The target was the peptidase M10 metallopeptidase domain-containing protein from Thermoleophilia bacterium.

Target sequence: MQVRRHHRATALVVARSTGTQRVSASQLTTARVAVSKLPAADRALLARHGLRVELVPATALEDGMLGATSIVRDADGRWAPTTIRVASRIHGRGVESLAEVVQHEVGHAISVLRSQDRSEDAAGAYARTH

Starting minibinder sequence: GYSRAYAIDYEEFAKNPENLRRLYRIAKRRALREYPKAVKEIDRIYRTGSPLEIVRRIFRLFNSMGMNLFPEFRIKQ

Predicted starting complex, target first:
């Protein structure tokens, strides 16, 4: 495997506390494994745009949401992802569910960057193929 | 499903003064509750910024603090 240090999965995932809730080392490792399975070109694309997968406590997301990708259109007329957030604990789903949500939210960011495609279908297709 | 992409067009958002007032009010309420030290910066941004700068800088500030304001504005795609 060819490794560029600033594109490693470790550098692409960050834990974000909100209030008193913390992200565990195990949850962080699970997300990093999910990111390590992405194509190297996609990891490089995230890094080039300063994007990290942010693990947040579930209370930092809307009720019922496991992931949230924020995208913005500014003066240049193009959509760009600004944040990728995933609940650190996926209630009732376990470790594999966290990985699936990570890849889905990354799919939103990649689909916007490559194709300007904001749809759920594009993100879902991305997650199924990686 | 359990996942959501939130989209805001900053220029379109900033064209409506009510959006700017709502953004300021909501941002201050959230900061007072969750991160009080940001309140002075929010006030300064709103007082001194152009409409587009206000939108850009407040959302950027909240993103840097790990908070998401997008759901508050029903700008979901």
């Amino acid at each position: 495997m060819q490794v560029r240090r600033h594109h490693r999965a470790t550098a692409l995932v960050v834990a974000r506390s909100t209030g008193t809730q913390r992200v565990s080392a195990s949850q962080l490792t699970t997300a990093r494994v999910a990111v390590s399975k992405l194509p190297a070109a996609d990891r490089a694309l995230l890094a080039r745009h300063g994007l990290r997968v942010e693990l947040v406590p579930a209370t930092a997301l809307e009720d019922g949401m496991l992931g949230a990708t924020s995208i913005v259109r500014d003066a240049d007329g193009r959509w760009a992802p600004t944040t990728i957030r995933v609940a650190s604990r996926i209630h009732g789903r376990g470790v594999e569910s966290l990985a699936e949500v990570v890849q889905h939210e990354v799919g939103h960011a990649i689909s916007v960057l490559r194709s300007q495609d904001r749809s759920e279908d594009a993100a879902g297709a991305y997650a199924r193929t990686h | 499903g359990y996942s959501r992409a939130y989209a805001i067009d900053y220029e379109e958002f900033a064209k409506n003064p009510e959006n700017l007032r709502r953004l300021y009010r909501i941002a201050k309420r959230r900061a007072l509750r969750e991160y009080p030290k940001a309140v002075k910066e929010i006030d300064r941004i709103y007082r001194t910024g152009s409409p587009l700068e206000i939108v850009r800088r407040i959302f950027r500030l909240f993103n840097s603090m790990g908070m998401n304001l997008f759901p508050e504005f029903r700008i979901k795609q």

All structures and effects on binding described here were computed, not measured.

## Step 1: positions 7, 56 and 67

The p.Ala7Phe + p.Arg56Phe + p.Met67Asp substitutions greatly reduced predicted affinity, and the starting design was kept. In the binder, Ala7 had rested on target Trp79, Arg56 had formed a salt bridge with target Asp74, and the Met67 backbone had hydrogen-bonded to target Arg85. The variant could not be placed reliably. Phenylalanine cannot replace a charge pair, but the loss could not be assigned to one mutation.

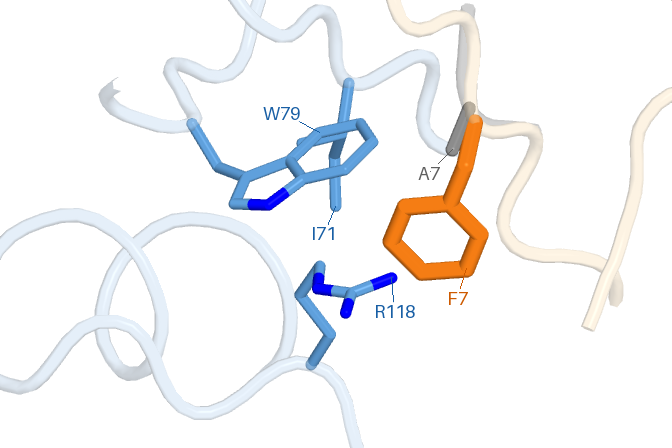
The binder's p.Ala7Phe, old side chain gray and new orange, with target Ile71, Trp79 and Arg118 in blue. Here and below, any dashes link polar atoms that lie close in one sampled model; the description keeps to bonds found in a majority of the models.

## Step 2: positions 10, 11 and 70

For binding to the target, p.Tyr10Ala + p.Glu11Ile + p.Phe70Ile was predicted to be very harmful, and it was discarded. Binder Tyr10 and Phe70 had both lain against target Val72, with Glu11 on target Ala75. No dependable complex emerged, possibly because two rings covering the same hydrophobic residue were removed together.

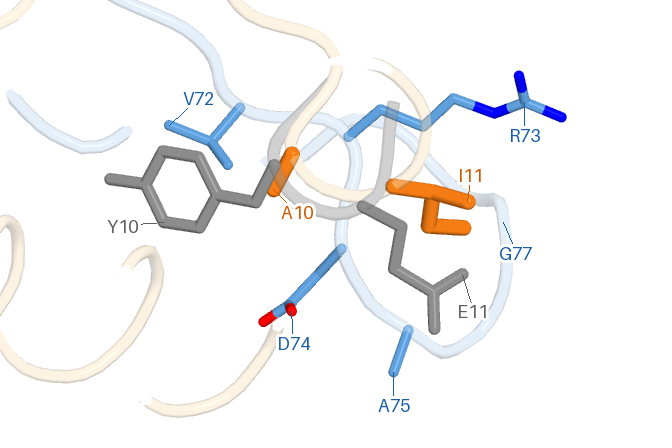
Mutations p.Tyr10Ala and p.Glu11Ile with target Val72, Arg73, Asp74 and Ala75.

## Step 3: positions 5, 26 and 50

For the p.Ala5Gln + p.Ile26Val + p.Ser50Pro variant, predicted binding improved, and it became the working design. Ala5, in the binder's strand, had touched target His108. The longer Gln5 packed against target Ile71 and hydrogen-bonded to the backbone of target Arg118, although binder Ser3 and Met67 each lost a hydrogen bond. Positions 26 and 50 lay off the interface, so glutamine was the likeliest contributor, though effects on the fold remained possible.

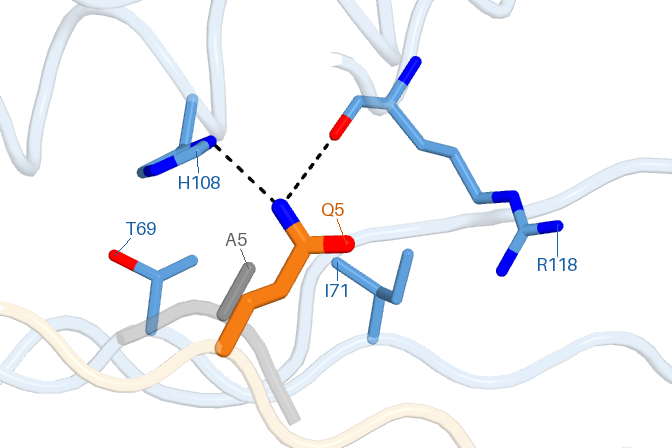
Mutation p.Ala5Gln with target Ile71, His108 and Arg118.

## Step 4: positions 2, 5 and 7

There was reason to expect that p.Tyr2Met + p.Gln5Ile + p.Ala7Tyr made binding weaker, so it was set aside. Binder Met2 kept the backbone pairing and touched target Met65 and Leu66, but lost the tyrosine's contacts with target Val95 and Val101. Ile5 packed on target His108 but could not hydrogen-bond to Arg118. Those losses may have outweighed the new contact of binder Tyr7 with target Arg118.

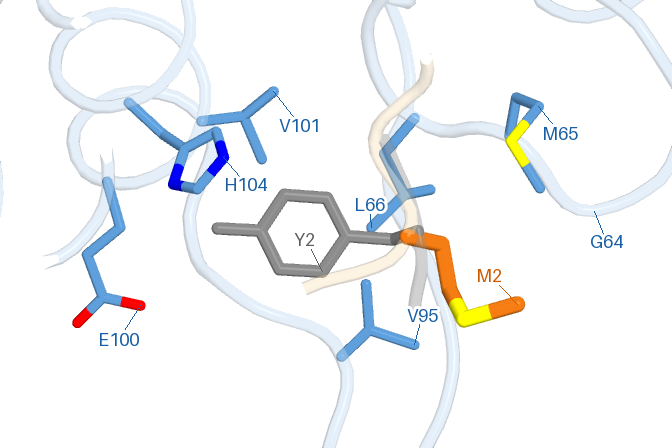
Mutation p.Tyr2Met with target Met65, Leu66, Val95 and Val101.

## Step 5: positions 2, 56 and 74

The computed verdict on p.Tyr2His + p.Arg56Val + p.Arg74Asn was strongly detrimental, and the working design stood. Binder Arg56 and Arg74 had paired with target Asp74 and Glu62, respectively, while Tyr2 had covered a hydrophobic patch. Removing both charges and shrinking that ring left no trustworthy binding mode to examine.

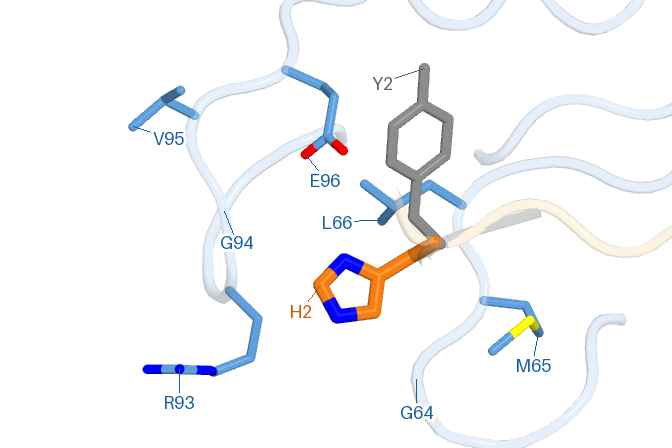
Mutation p.Tyr2His with target Met65, Leu66, Val95 and Glu96.

## Step 6: positions 1, 7 and 40

Predicted binding after p.Gly1Gln + p.Ala7Glu + p.Lys40Ala was better than that of the working design, and all three were carried forward. Binder Glu7 preserved alanine's packing on target Ile71 and Trp79 and added a salt bridge to target Arg118. Glutamate probably suited the site by offering a nonpolar stem and an acidic tip. Binder Gln1 only grazed the target, and position 40 made no lasting contact.

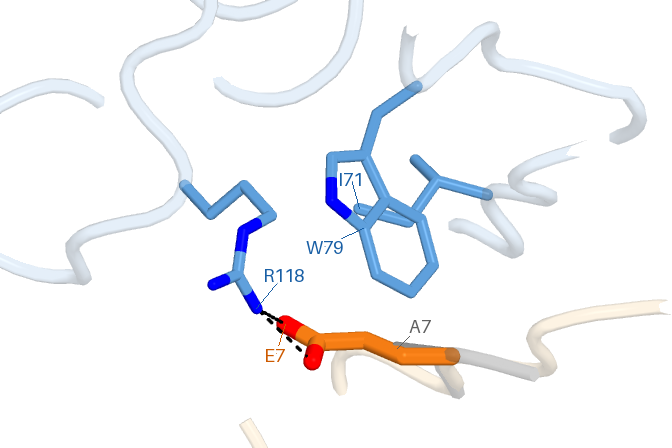
Mutation p.Ala7Glu with target Ile71, Trp79 and Arg118.

## Step 7: positions 25, 68 and 70

The p.Arg25Glu + p.Asn68Asp + p.Phe70Val substitutions enhanced predicted affinity and entered the working design. In the binder loop, Asn68 had only brushed target Arg85, whereas Asp68 accepted hydrogen bonds from target Ser70 and Thr83. Binder Val70 stayed on target Ser70 but no longer reached Val72, and Glu25 lay off the interface. Binder Arg60 also gained a salt bridge to target Asp74. The new polar contacts plausibly outweighed the lost packing and a lost backbone hydrogen bond from binder Met67.

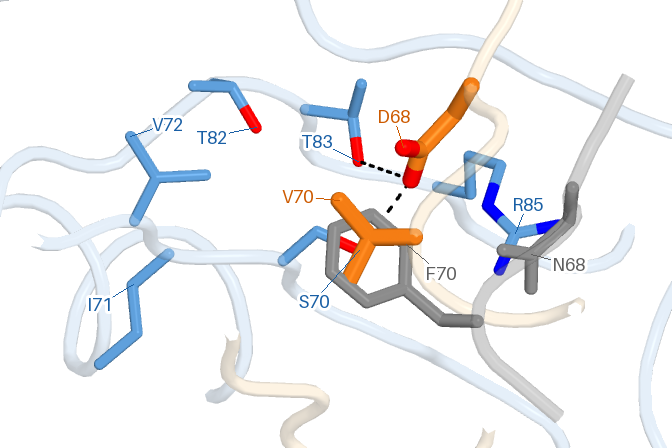
Mutations p.Asn68Asp and p.Phe70Val with target Ser70, Val72, Thr83 and Arg85.

## Step 8: positions 7, 63 and 70

For binding, p.Glu7Arg + p.Asn63Asp + p.Val70Leu was predicted to be harmful, and it was not retained. Binder Arg7 packed much as glutamate had, but put a positive charge beside target Arg118. Binder Asp63 remained peripheral and Leu70 kept valine's contact, making the switch from attraction to repulsion the most plausible cause.

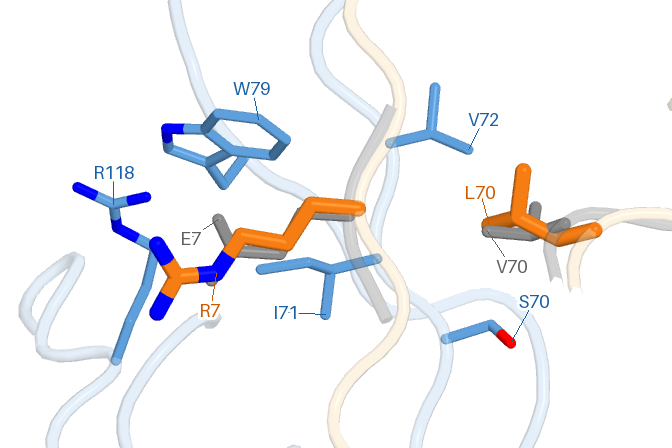
Mutations p.Glu7Arg and p.Val70Leu with target Ser70, Trp79 and Arg118.

## Step 9: positions 3, 68 and 70

For the p.Ser3Val + p.Asp68Asn + p.Val70Ala variant, modelled binding deteriorated sharply, and the working design was unchanged. Binder Ser3 had hydrogen-bonded to target Glu105; valine pressed against His104 and Glu105 with no hydroxyl to offer. Binder Asn68 lost the bonds to target Ser70 and Thr83, and Ala70 fell out of contact. Each mutation removed an interaction, so all could have contributed.

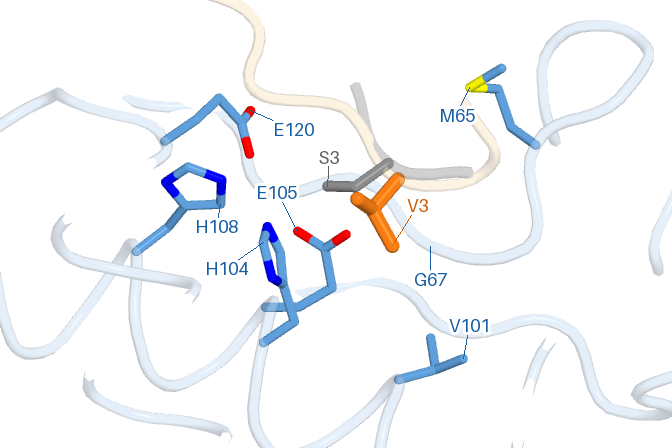
Mutation p.Ser3Val with target His104, Glu105 and His108.

## Step 10: positions 3, 5 and 68

There was reason to expect that p.Ser3Asp + p.Gln5Glu + p.Asp68Asn made binding much weaker, and it was dropped. No credible complex was obtained. Aspartate at binder position 3 would have faced target Glu105, and Glu5 lacked the amide with which Gln5 had donated a hydrogen bond to the target Arg118 backbone. The acid at binder position 68 was also gone again.

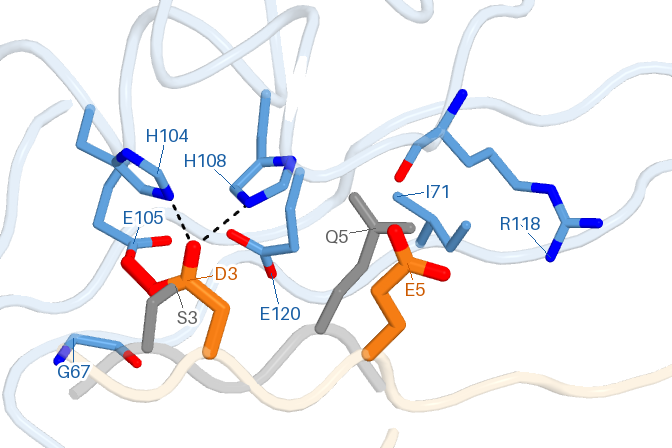
Mutations p.Ser3Asp and p.Gln5Glu with target Glu105, His108, Arg118 and Glu120.

## Step 11: positions 10, 56 and 74

The computed verdict on p.Tyr10Val + p.Arg56Glu + p.Arg74Tyr was heavily unfavorable, so none was kept. Binder Val10 retained its backbone bond to target Arg73 but lost Val72. Target Asp74 lost its salt bridges to both binder positions 56 and 60, and binder Tyr74 scarcely met target Glu62, arginine's former partner. Charge reversal near Asp74 was a likely part of the cost.

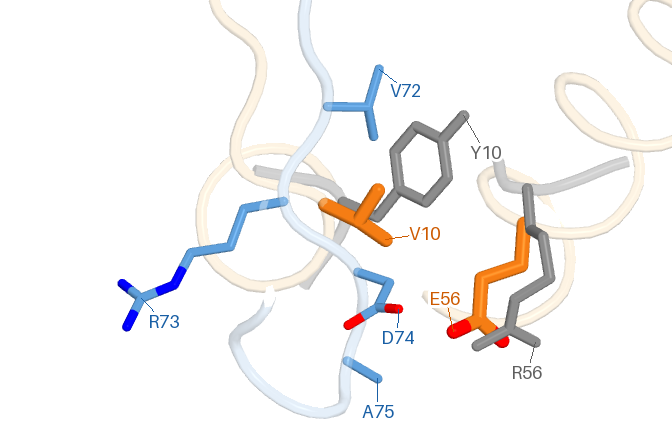
Mutations p.Tyr10Val and p.Arg56Glu with target Val72, Arg73, Asp74 and Ala75.

## Step 12: positions 8, 74 and 75

Predicted binding after p.Ile8Leu + p.Arg74Ala + p.Ile75Lys surpassed that of the working design, which this variant replaced. Binder Leu8 kept the backbone bonds to target Ile71 and Arg73, Lys75 made no persistent contact, and Ala74 gave up the salt bridge to target Glu62. These contacts did not explain the gain. Elsewhere, binder Asp68 acquired a salt bridge to target Arg85, and Lys76 paired with target Glu62, which may have made Arg74 dispensable.

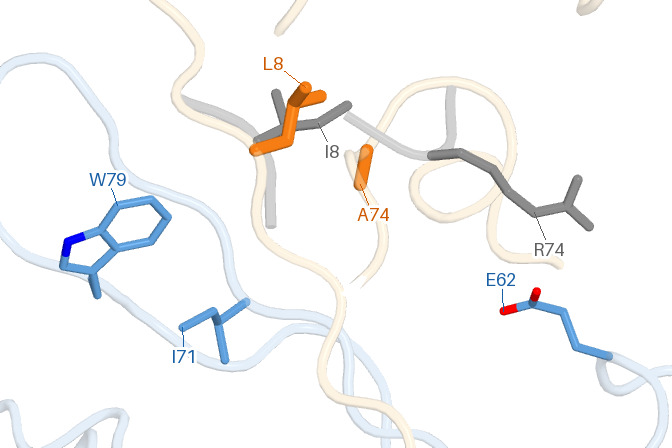
Mutations p.Ile8Leu and p.Arg74Ala with target Glu62, Ile71 and Trp79.

## Step 13: positions 5, 8 and 56

The p.Gln5Lys + p.Leu8Glu + p.Arg56Glu substitutions lowered predicted affinity severely and were rejected. Binder Lys5 still bonded to the target Arg118 backbone but lost glutamine's packing on Ile71 and its hydrogen bond to His108. Binder Glu8 preserved the strand pairing, while Glu56 traded the salt bridge with target Asp74 for a hydrogen bond to the Ala75 backbone. As in step 11, an acid at position 56 accompanied a large loss.

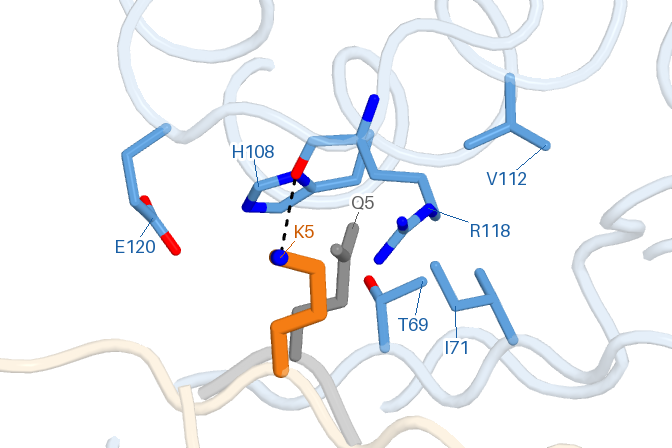
Mutation p.Gln5Lys with target Ile71, His108 and Arg118.

## Step 14: positions 9, 70 and 71

For binding, p.Asp9Ser + p.Val70Lys + p.Pro71Arg was computed to be very damaging, and the working design remained. Binder Ser9 could not sustain aspartate's salt bridge to target Arg73. Binder Lys70 left target Ser70 for Val72 and Thr82, and Arg71 reached target Glu62. These new contacts apparently did not offset the broken charge pair, and losing proline may have loosened the loop.

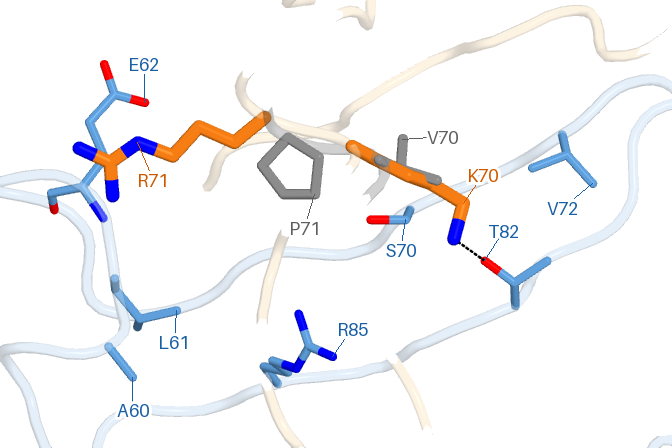
Mutations p.Val70Lys and p.Pro71Arg with target Glu62, Ser70, Val72 and Thr82.

## Step 15: positions 5, 8 and 68

For the p.Gln5His + p.Leu8Phe + p.Asp68Tyr variant, predicted binding worsened, and it was not taken forward. Binder His5 kept most of glutamine's contacts, hydrogen-bonding to target Glu120 in place of His108, and Phe8 maintained the backbone pairing. Binder Tyr68 packed more widely and bonded to target Glu54, but surrendered aspartate's polar links to Ser70, Thr83 and Arg85. That network seemed to matter more than added bulk.

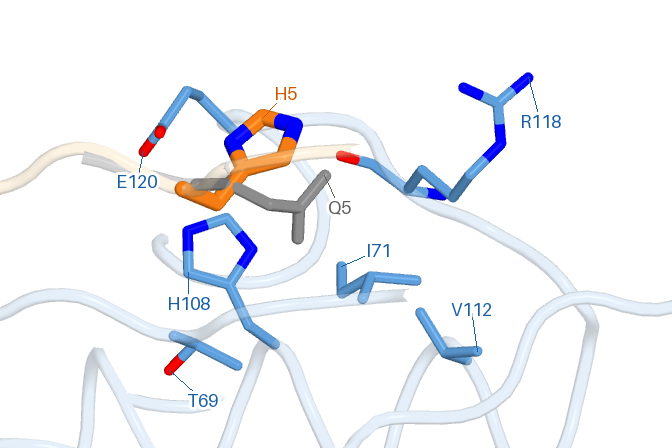
Mutation p.Gln5His with target Ile71, His108, Arg118 and Glu120.

## Step 16: positions 4, 63 and 71

There was reason to expect that p.Arg4Lys + p.Asn63Leu + p.Pro71Glu weakened binding, so it was left behind. Binder Lys4, though still positive, lost arginine's salt bridge to target Glu62, perhaps for want of reach. Binder Glu71 paired with target Arg85, which Asp68 released, and also sat near the like-charged Glu62. New packing of binder Leu63 on target Thr82 evidently did not compensate.

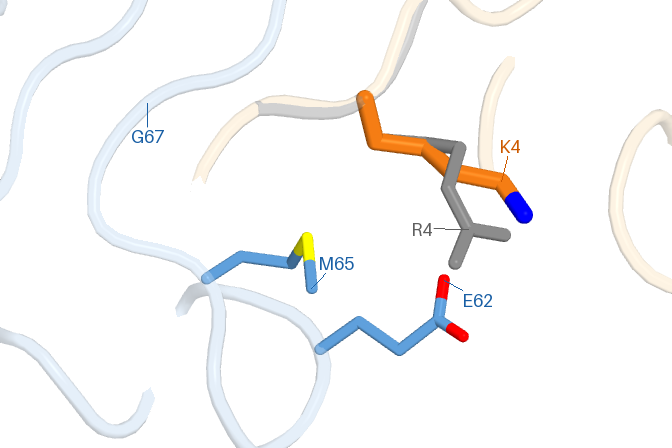
Mutation p.Arg4Lys with target Glu62, Met65 and Gly67.

## Step 17: positions 5, 8 and 66

The computed verdict on p.Gln5Val + p.Leu8Val + p.Gly66Trp was essentially neutral, and the working design was retained. Binder Val5 kept the packing on target Ile71 and His108 without glutamine's hydrogen bonds, and Val8 kept the strand pairing. Trp66 packed on target Arg16 and Arg52, where glycine had offered little. Either those hydrogen bonds were worth little or the tryptophan made up for them.

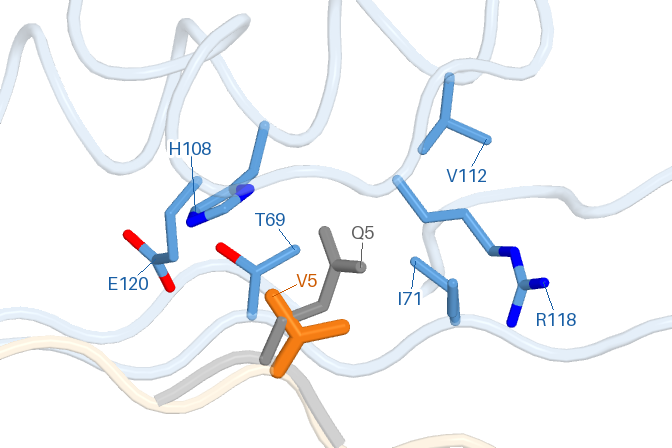
Mutation p.Gln5Val with target Ile71, His108 and Arg118.

## The best design

The best design came from step 12, combined the mutations of steps 3, 6, 7 and 12, and was predicted to bind far better than the start.

Final sequence: QYSRQYELDYEEFAKNPENLRRLYEVAKRRALREYPKAVAEIDRIYRTGPPLEIVRRIFRLFNSMGMDLVPEFAKKQ

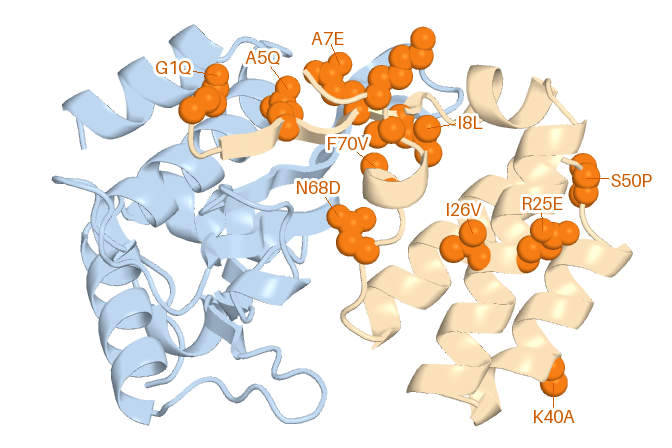
The whole final complex, target pale blue and binder pale orange, with side chains that differ from the start as orange spheres.

## What the predictions favored

The predictions favored a binder strand, with its flanking residues, pairing backbone to backbone along target Leu66 to Arg73. Binder Tyr2 covered target Leu66 and Val101, Tyr6 met Glu62 and Ala68, and Tyr10 covered Val72. Binder position 3 suited a small hydroxyl facing target Glu105. Position 5 suited glutamine against target Ile71 and His108, though valine was tolerated in one combination. Position 8 bound through its backbone, with no clear side-chain requirement.

Complementary charges surrounded that strand. The favored binder residues were Arg4 and Lys76 for target Glu62, Arg56 and Arg60 for target Asp74, Glu7 for target Arg118, Asp9 for target Arg73, and Asp68 for target Ser70, Thr83 and Arg85. Valine at binder position 70 was enough to pack on target Ser70.

Because mutations always came in groups, single-residue preferences remained inferences. With that caution, the predictions argued against replacing Arg56, reversing the charge at position 7, removing the acids at 9 or 68, putting an acid or hydrophobe at 3, and trading Tyr2 or Tyr10 for smaller side chains.